Reading an antibody interface on an Hfq-related protein

The surface covered by this antibody Fv joined two kinds of chemistry: a helix and adjoining loop rich in charged side chains, and neighbouring strands that exposed a hydrophobic patch of valine, tryptophan and phenylalanine. It belonged to an Hfq-related RNA-binding protein from an unclassified Chamaesiphon. All structures and outcomes here were computed rather than measured, and real binding may differ.

Target sequence: MSELDVNLPSTRQTQGSIKDKIEVSIKLLTGDVFVGRIVWQDPQCLFFTDTNDRKTLISRRAIAYIQYQ

Starting design: VH: EVKLVESGGGLVKPGGSLKLSCAASGFTFSDYWMSWVRQSPEKRLEWVAEVNSKGNKKYYPDTVTGRFTISRDNAKNILYLEMSSLRSEDTAMYYCTREDTDPTGQQFIQYWGQGTLVTVSA VL: DILLTQSPASLSASVGETVTITCRASENVYFFLAWYQQKQGKSPQLLVYNSNKLAEGVPSRFSGSGSDTQFSLKINTLQPEDFGTYYCQHSLLDPPTFGGGTKLEIK

Here is the predicted structure of the unmutated complex.
Amino acid sequence: MSELDVNLPSTRQTQGSIKDKIEVSIKLLTGDVFVGRIVWQDPQCLFFTDTNDRKTLISRRAIAYIQYQ
Amino acid sequence: EVKLVESGGGLVKPGGSLKLSCAASGFTFSDYWMSWVRQSPEKRLEWVAEVNSKGNKKYYPDTVTGRFTISRDNAKNILYLEMSSLRSEDTAMYYCTREDTDPTGQQFIQYWGQGTLVTVSA
Amino acid sequence: DILLTQSPASLSASVGETVTITCRASENVYFFLAWYQQKQGKSPQLLVYNSNKLAEGVPSRFSGSGSDTQFSLKINTLQPEDFGTYYCQHSLLDPPTFGGGTKLEIK
């Protein structure tokens, strides 16, 4: 099956945000907004945690945009 | 060849202070997060400090918070660990480590130094 | 904190045998588990990262497997240089923690 494409700028930007523990805001197509950090990624999903340690596995296909702080 | 060489260990009394150094070579030091991992006489491993590439974000476990300070000098390629209010349970071999990550975000320790021994004893 | 429990704590085996050691996590760590080898008097060295990926230079007789809370390191056809202590480590969230170690001794 698919692997992360490490040559994509989006994969590398997300990898950098995970490494540096950057706060991000993720807006879903549903209108929901998540503020926290991305903990890990795979080809289909982002694993996200907020400041209260609530964990959310977010499908990439559900994301409208990511704002990096 | 990546090299991490620790120094500054020794014997101190409880309540004392010590500053460890780690000289790094063989890689672009300023590109990597660095950390300290200690190994007790019982051979248990414990992460005790990490610092980001720039040196402005530092993280510690509760066991050492307030007593240990990690810092780095990117011009000299040196990592430091300042330890104060030392206790007998701080007795350990202290390893300088380079943190690596993969694209998924897993952190692991690709390179370890040889270690420097800190003994805290009355 | 996530607790890693390694078993067995120690193991005796002969050159040529195949051994398996395990690491159990108290919480789901997905695939974010690494294995390190420490020979007597030396610092630890990376063997496996991401649960099942061999670090560079590690012989193929080593293999890692498992996910979530249950992980194994298998060593096929033990060689004299394989004796030492093995540690697992997770890095999903802060703080990262290590297992208590498995000492592998020559029989």

Residues are numbered sequentially along each chain, without an antibody numbering scheme. Binder residues carry VH or VL, and all others belong to the target.

At the start, VH Trp33 lay against Lys19, Asp20 and Lys21, while VH Glu50 and VL Asp94 formed salt bridges with Lys21. CDR-H3 hydrogen-bonded to Gln41, and CDR-L1 covered Trp40.

Mutating VH Pro103 to Thr gave a variant that scored below the starting design. Threonine kept proline's contacts with Val6 and Gln15 and its backbone hydrogen bond to Gln41, but neighbouring VH Thr104 lost its packing against Leu4. Proline's rigid ring may have helped shape CDR-H3.

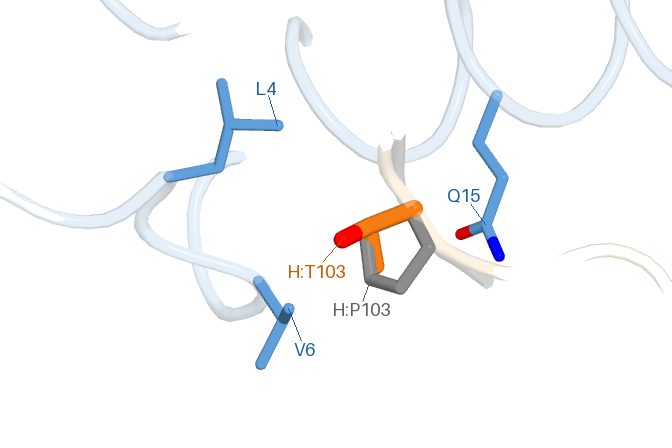
VH Pro103 to Thr, with the old side chain gray, the new one orange, and target residues Leu4, Val6 and Gln15 blue. Each close-up shows one of several predicted models, with close polar atoms joined by dashes; the text counts only contacts that most of the models share.

Changing VL Tyr30 to Gln left the prediction about level. This CDR-L1 tyrosine had rested on Trp40 and Phe47. Glutamine lost Phe47 but stayed against Trp40 and hydrogen-bonded to it, perhaps an even trade. Tyrosine was retained.

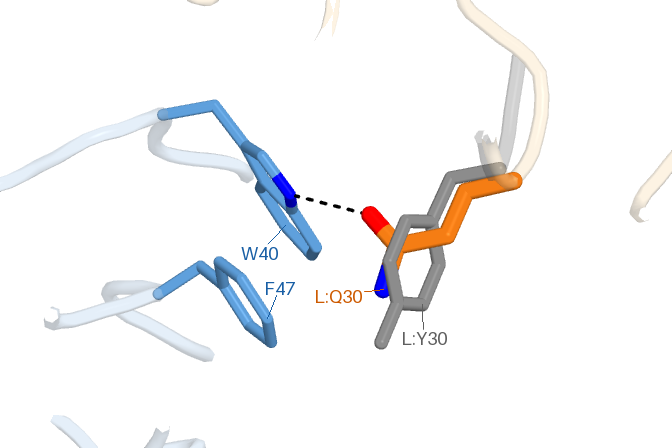
VL Tyr30 to Gln, beside Trp40 and Phe47.

VL Leu93 to Arg, in CDR-L3, also scored about the same and was not kept. Leucine's packing against Val39 gave way to a positive charge near the similarly charged Lys55. A new backbone hydrogen bond from VH Thr101 to Gln15 may have compensated.

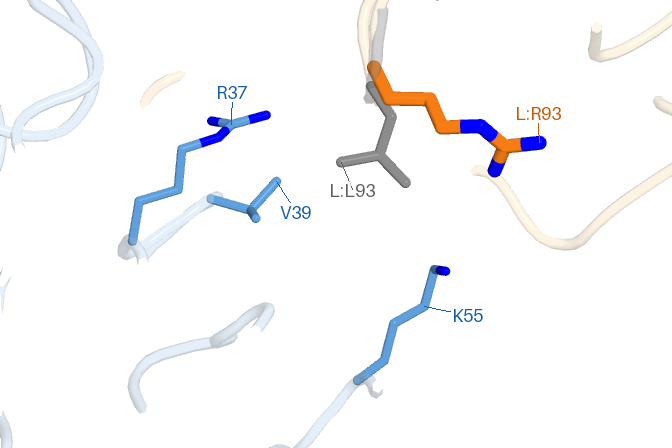
VL Leu93 to Arg, with Arg37, Val39 and Lys55.

Together, VH Asp102 to Ser and VL Leu93 to Gln came out ahead in the prediction, and both were carried forward. VH position 102 only grazed Gln15 before and after. Glutamine kept leucine's contact with Val39, added hydrogen bonds to Arg37 and the backbones of Ile18 and Ile38, and met Lys21 through packing and a backbone hydrogen bond. VL Leu92 also reached Val39, although VL Asp94 lost its salt bridge. An amide can both donate and accept hydrogen bonds, which plausibly suited this border between helix and strand, but neither mutation was tested alone.

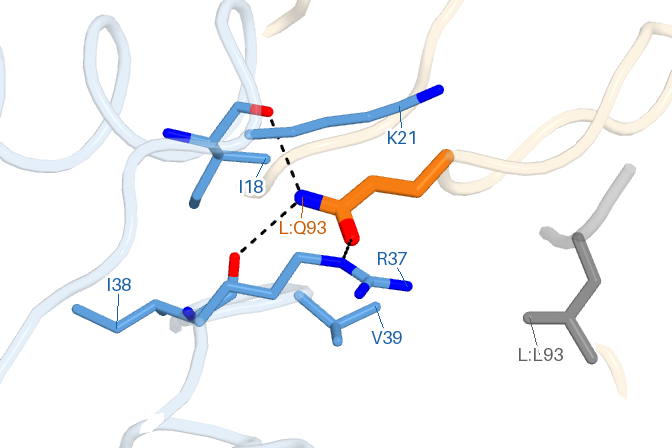
VL Leu93 to Gln among Ile18, Lys21, Arg37, Ile38 and Val39, with the old binder overlaid on the new pose.

With VH Asp31 changed to Tyr, the variant roughly matched the best design so far and was set aside. Either residue hydrogen-bonded to Lys19 through the CDR-H1 backbone, an interaction that needs no particular side chain.

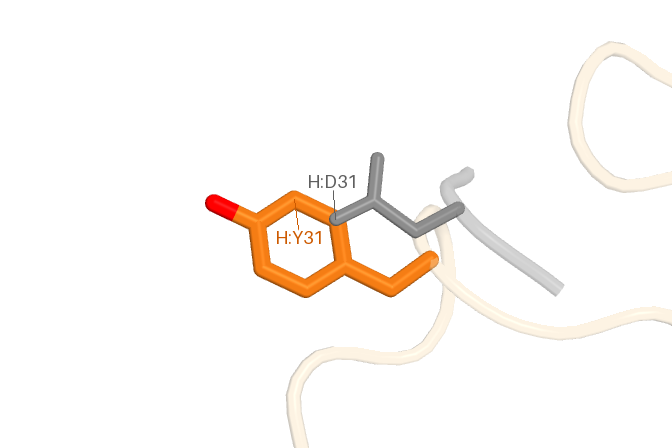
VH Asp31 to Tyr, with no target residue near enough to draw.

VH Ser102 to Arg was predicted to impair binding greatly. Arginine, like serine, only brushed Gln15, but contacts shifted elsewhere: despite some gains, VH Thr101 came off Lys19, VL Leu92 came off Trp40, and VL Gln93 lost its backbone bond to Lys21. The long, charged side chain may have disturbed how CDR-H3 sat.

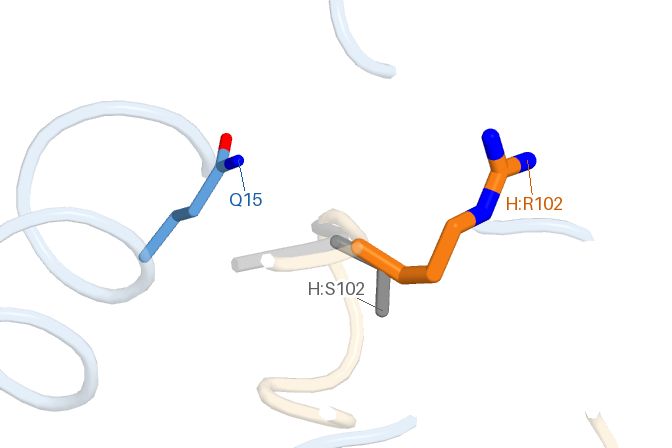
VH Ser102 to Arg, near Gln15.

Replacing VH Ser53 with Met, in CDR-H2, put the variant behind in the prediction. Both residues made only marginal contact with Asp20, so the contacts did not explain the loss.

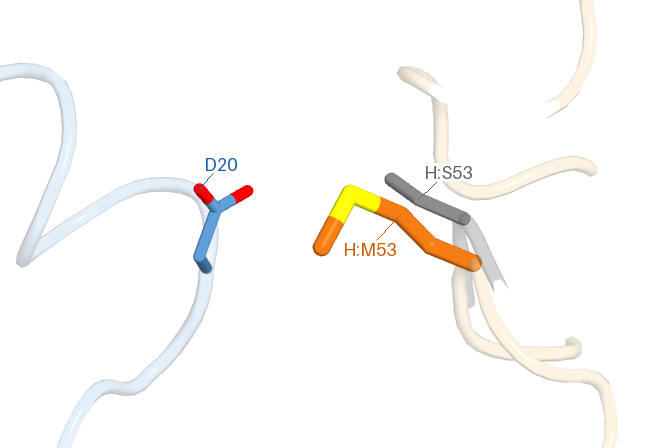
VH Ser53 to Met, near Asp20.

VL Lys53 to Pro made little predicted difference and was not adopted. It removed a salt bridge between CDR-L2 and Glu3 and supplied no lasting contact in return, suggesting that this charge pair near the target's N terminus contributed little.

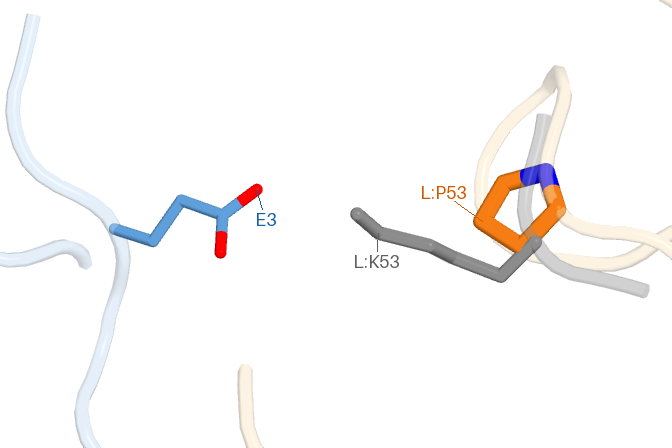
VL Lys53 to Pro, alongside Glu3.

The variant carrying VH Pro103 to Gly scored far below the best design so far. The backbone bond to Gln41 survived, but packing against Val6 and Gln15 vanished, and VL Gln93 lost its hold on Lys21. Glycine offers neither proline's nonpolar surface nor its stiffness, and both probably mattered.

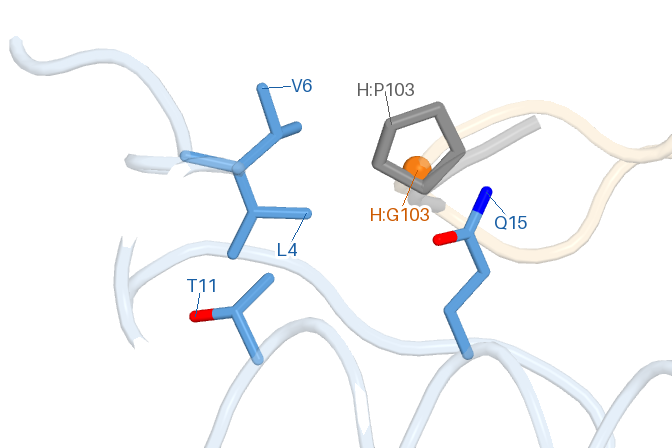
VH Pro103 to Gly, with Leu4, Val6, Thr11 and Gln15.

Combining VH Asp31 to Phe with VH Ser53 to Val was predicted to impair binding. Phenylalanine lost the backbone bond to Lys19 and merely skimmed that residue, while valine, like serine, hardly reached Asp20. Hydrophobic groups apparently found little to bury along this charged edge, though their separate effects remained unknown.

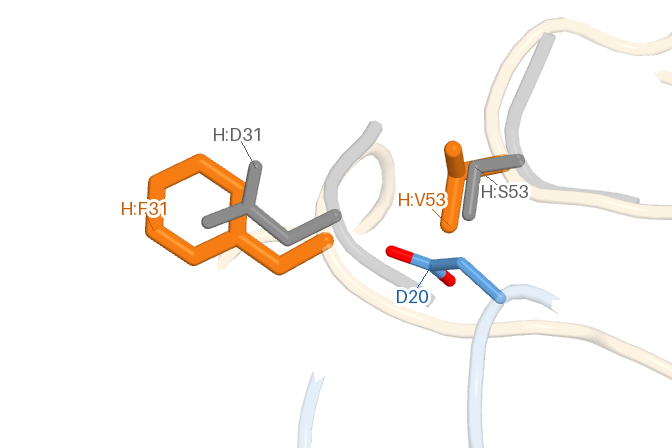
VH Asp31 to Phe and VH Ser53 to Val, with Asp20.

VL Phe32 to Tyr came out far behind in the prediction. Either ring lay against Trp40, but with tyrosine, VL Leu92 lost Val39 and Trp40, and VL Gln93 lost its backbone bond to Lys21. The added hydroxyl may have been hard to accommodate at this hydrophobic patch, since a buried polar group needs both room and a partner.

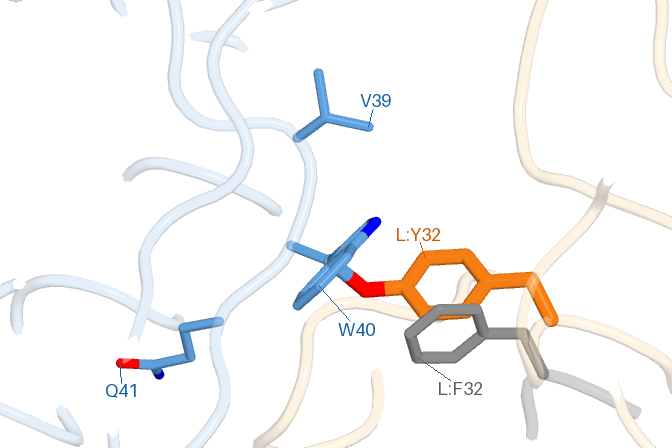
VL Phe32 to Tyr, beside Val39, Trp40 and Gln41.

Pairing VH Ser102 to Pro with VL Leu92 to Asp was predicted to impair binding severely. Proline kept only serine's glancing contact with Gln15, while aspartate gave up leucine's packing against Val39 and Trp40. A carboxylate probably suited that nonpolar surface poorly, but proline may also have distorted CDR-H3, where VH Pro103 lost Gln15.

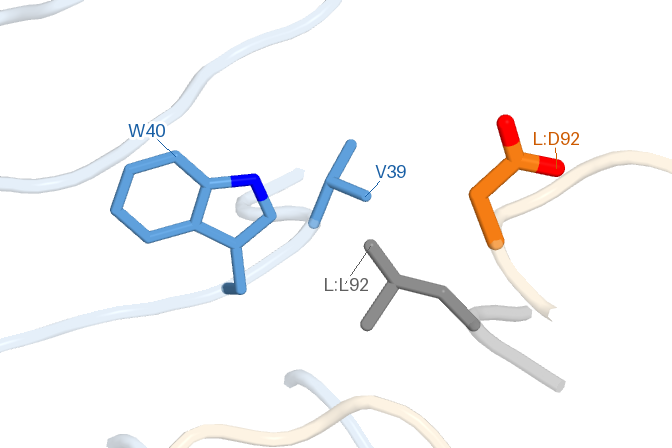
VL Leu92 to Asp, with Val39 and Trp40.

VH Gly105 to Lys scored far below the best design so far. Glycine had sat just within reach of Ile18 and Val39, where a long side chain might not fit. The variant could not be placed reliably on the target, so that explanation remained tentative.

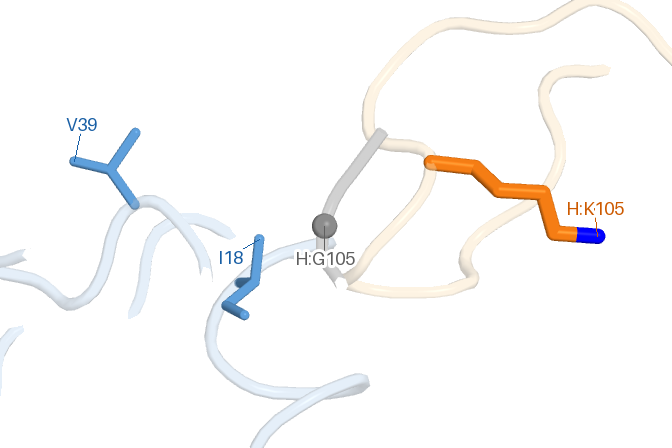
VH Gly105 to Lys near Ile18 and Val39, with the variant overlaid on the earlier design's pose.

Mutating VH Pro103 to Val and VH Thr104 to Ile left the variant far behind in the prediction. Both backbone bonds to Gln41 persisted, and valine kept Val6 and Gln15 while taking over the Leu4 contact from its neighbour. However, VL Leu92 lost Val39 and Trp40, and VL Gln93 lost its backbone bond to Lys21. As in the other proline replacements, altered loop shape was a possible cause, though isoleucine may have contributed.

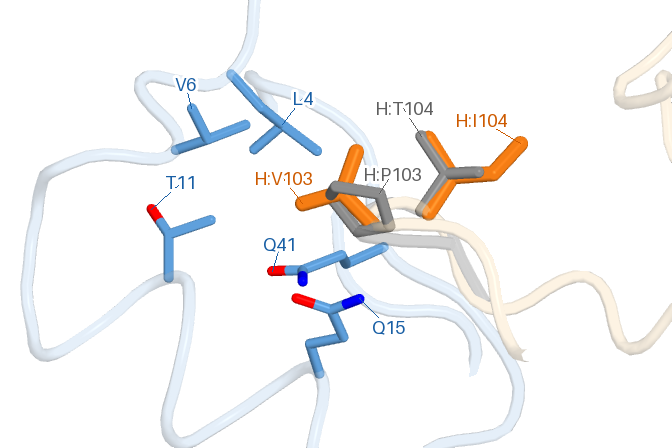
VH Pro103 to Val and VH Thr104 to Ile, with Leu4, Val6, Gln15 and Gln41.

VL Phe32 to Met scored above the best design so far and was carried forward. Methionine took over the ring's contact with Trp40. VL Tyr30 regained Phe47, and VL Asp94 packed against Lys21 and recovered its salt bridge there, while VH Glu50 lost its own and VL Leu92 left Val39 and Trp40. Tyrosine had caused several of the same shifts, so these alone did not explain the gain. A flexible, nonpolar side chain may simply have fitted Trp40 better.

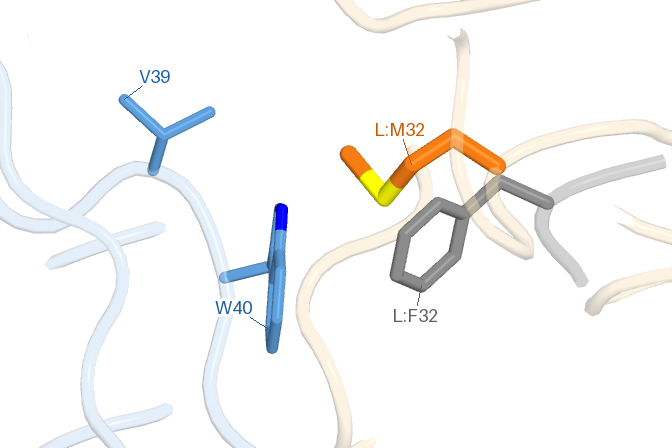
VL Phe32 to Met, beside Val39 and Trp40.

Lengthening VL Asp94 to Glu left the prediction essentially unchanged, and aspartate stayed. Glutamate no longer packed against Lys21 but preserved the salt bridges to Lys21 and Arg37, suggesting that charge mattered more than length.

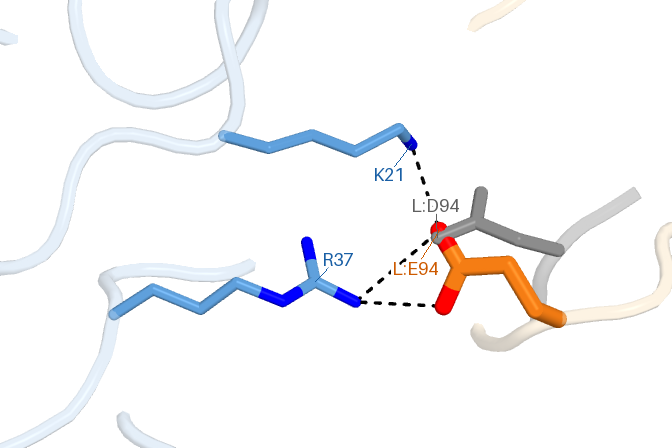
VL Asp94 to Glu, with Lys21 and Arg37.

VH Lys57 to Gln came out about even and was not kept. Both side chains lay at the fringe of Asp20 and Lys21, probably too loosely engaged for the charge to count.

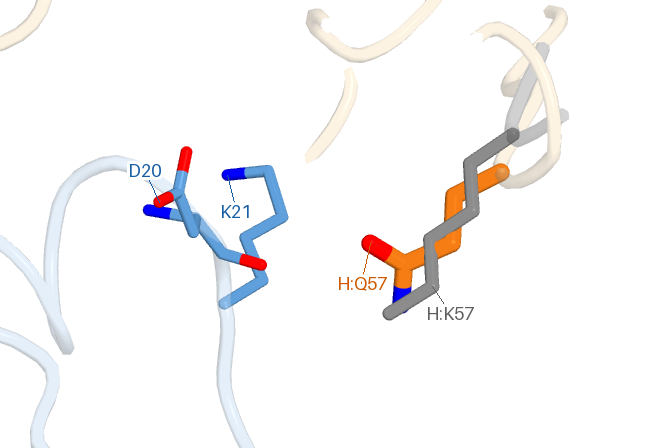
VH Lys57 to Gln, near Asp20 and Lys21.

A variant with VH Tyr32 to Arg and VH Ser102 to Arg scored far below the best design so far. Before and after, VH position 32 made no stable target contact and VH position 102 only grazed Gln15. VL Asp94 lost its packing against Lys21 and its bridge to Arg37, although VH Glu50 regained Lys21. Arginine at VH position 102 had been very costly alone and may have been so again.

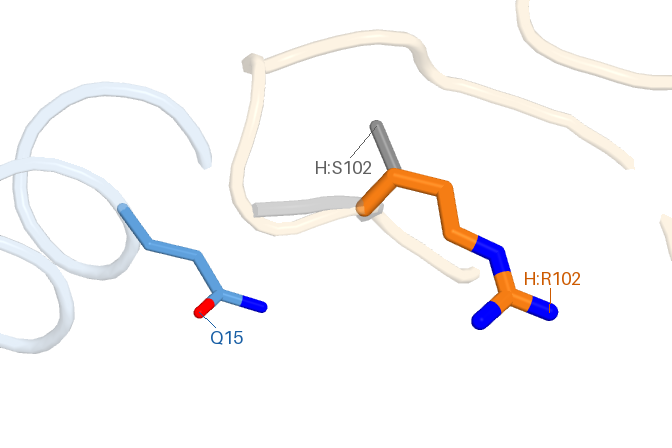
VH Ser102 to Arg, beside Gln15.

The best design overall carried VH Asp102 to Ser, VL Leu93 to Gln and VL Phe32 to Met. It scored far above the start, and its interface was modelled with confidence.

Final design: VH: EVKLVESGGGLVKPGGSLKLSCAASGFTFSDYWMSWVRQSPEKRLEWVAEVNSKGNKKYYPDTVTGRFTISRDNAKNILYLEMSSLRSEDTAMYYCTREDTSPTGQQFIQYWGQGTLVTVSA VL: DILLTQSPASLSASVGETVTITCRASENVYFMLAWYQQKQGKSPQLLVYNSNKLAEGVPSRFSGSGSDTQFSLKINTLQPEDFGTYYCQHSLQDPPTFGGGTKLEIK

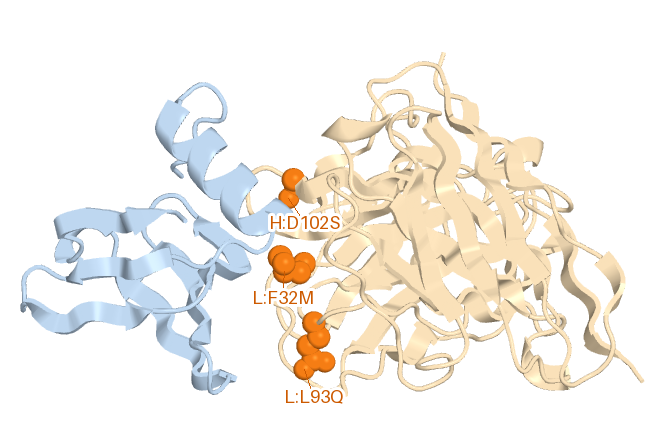
The whole final complex, with the target pale blue, the binder pale orange and the mutated side chains as orange spheres.

On the target's hydrophobic side, the predictions favored VL Met32 against Trp40, with VL Tyr30 spanning Trp40 and Phe47, although glutamine was tolerated in place of that tyrosine. On the charged side, they favored a design with VH Trp33 against Asp20 and Lys21, VH Tyr59 against Lys21, and either acidic residue at VL position 94 bridging Lys21 and Arg37. In CDR-H3, they favored keeping VH Pro103 against Val6 and Gln15, with the loop backbone bonding to Gln15 and Gln41. VH Ser102 and VL Gln93 were favored as a pair.

The predictions argued against long, positive side chains at VH positions 102 and 105, tyrosine at VL position 32 and methionine at VH position 53. Less certainly, they also disfavored a negative charge at VL position 92, beside the hydrophobic patch.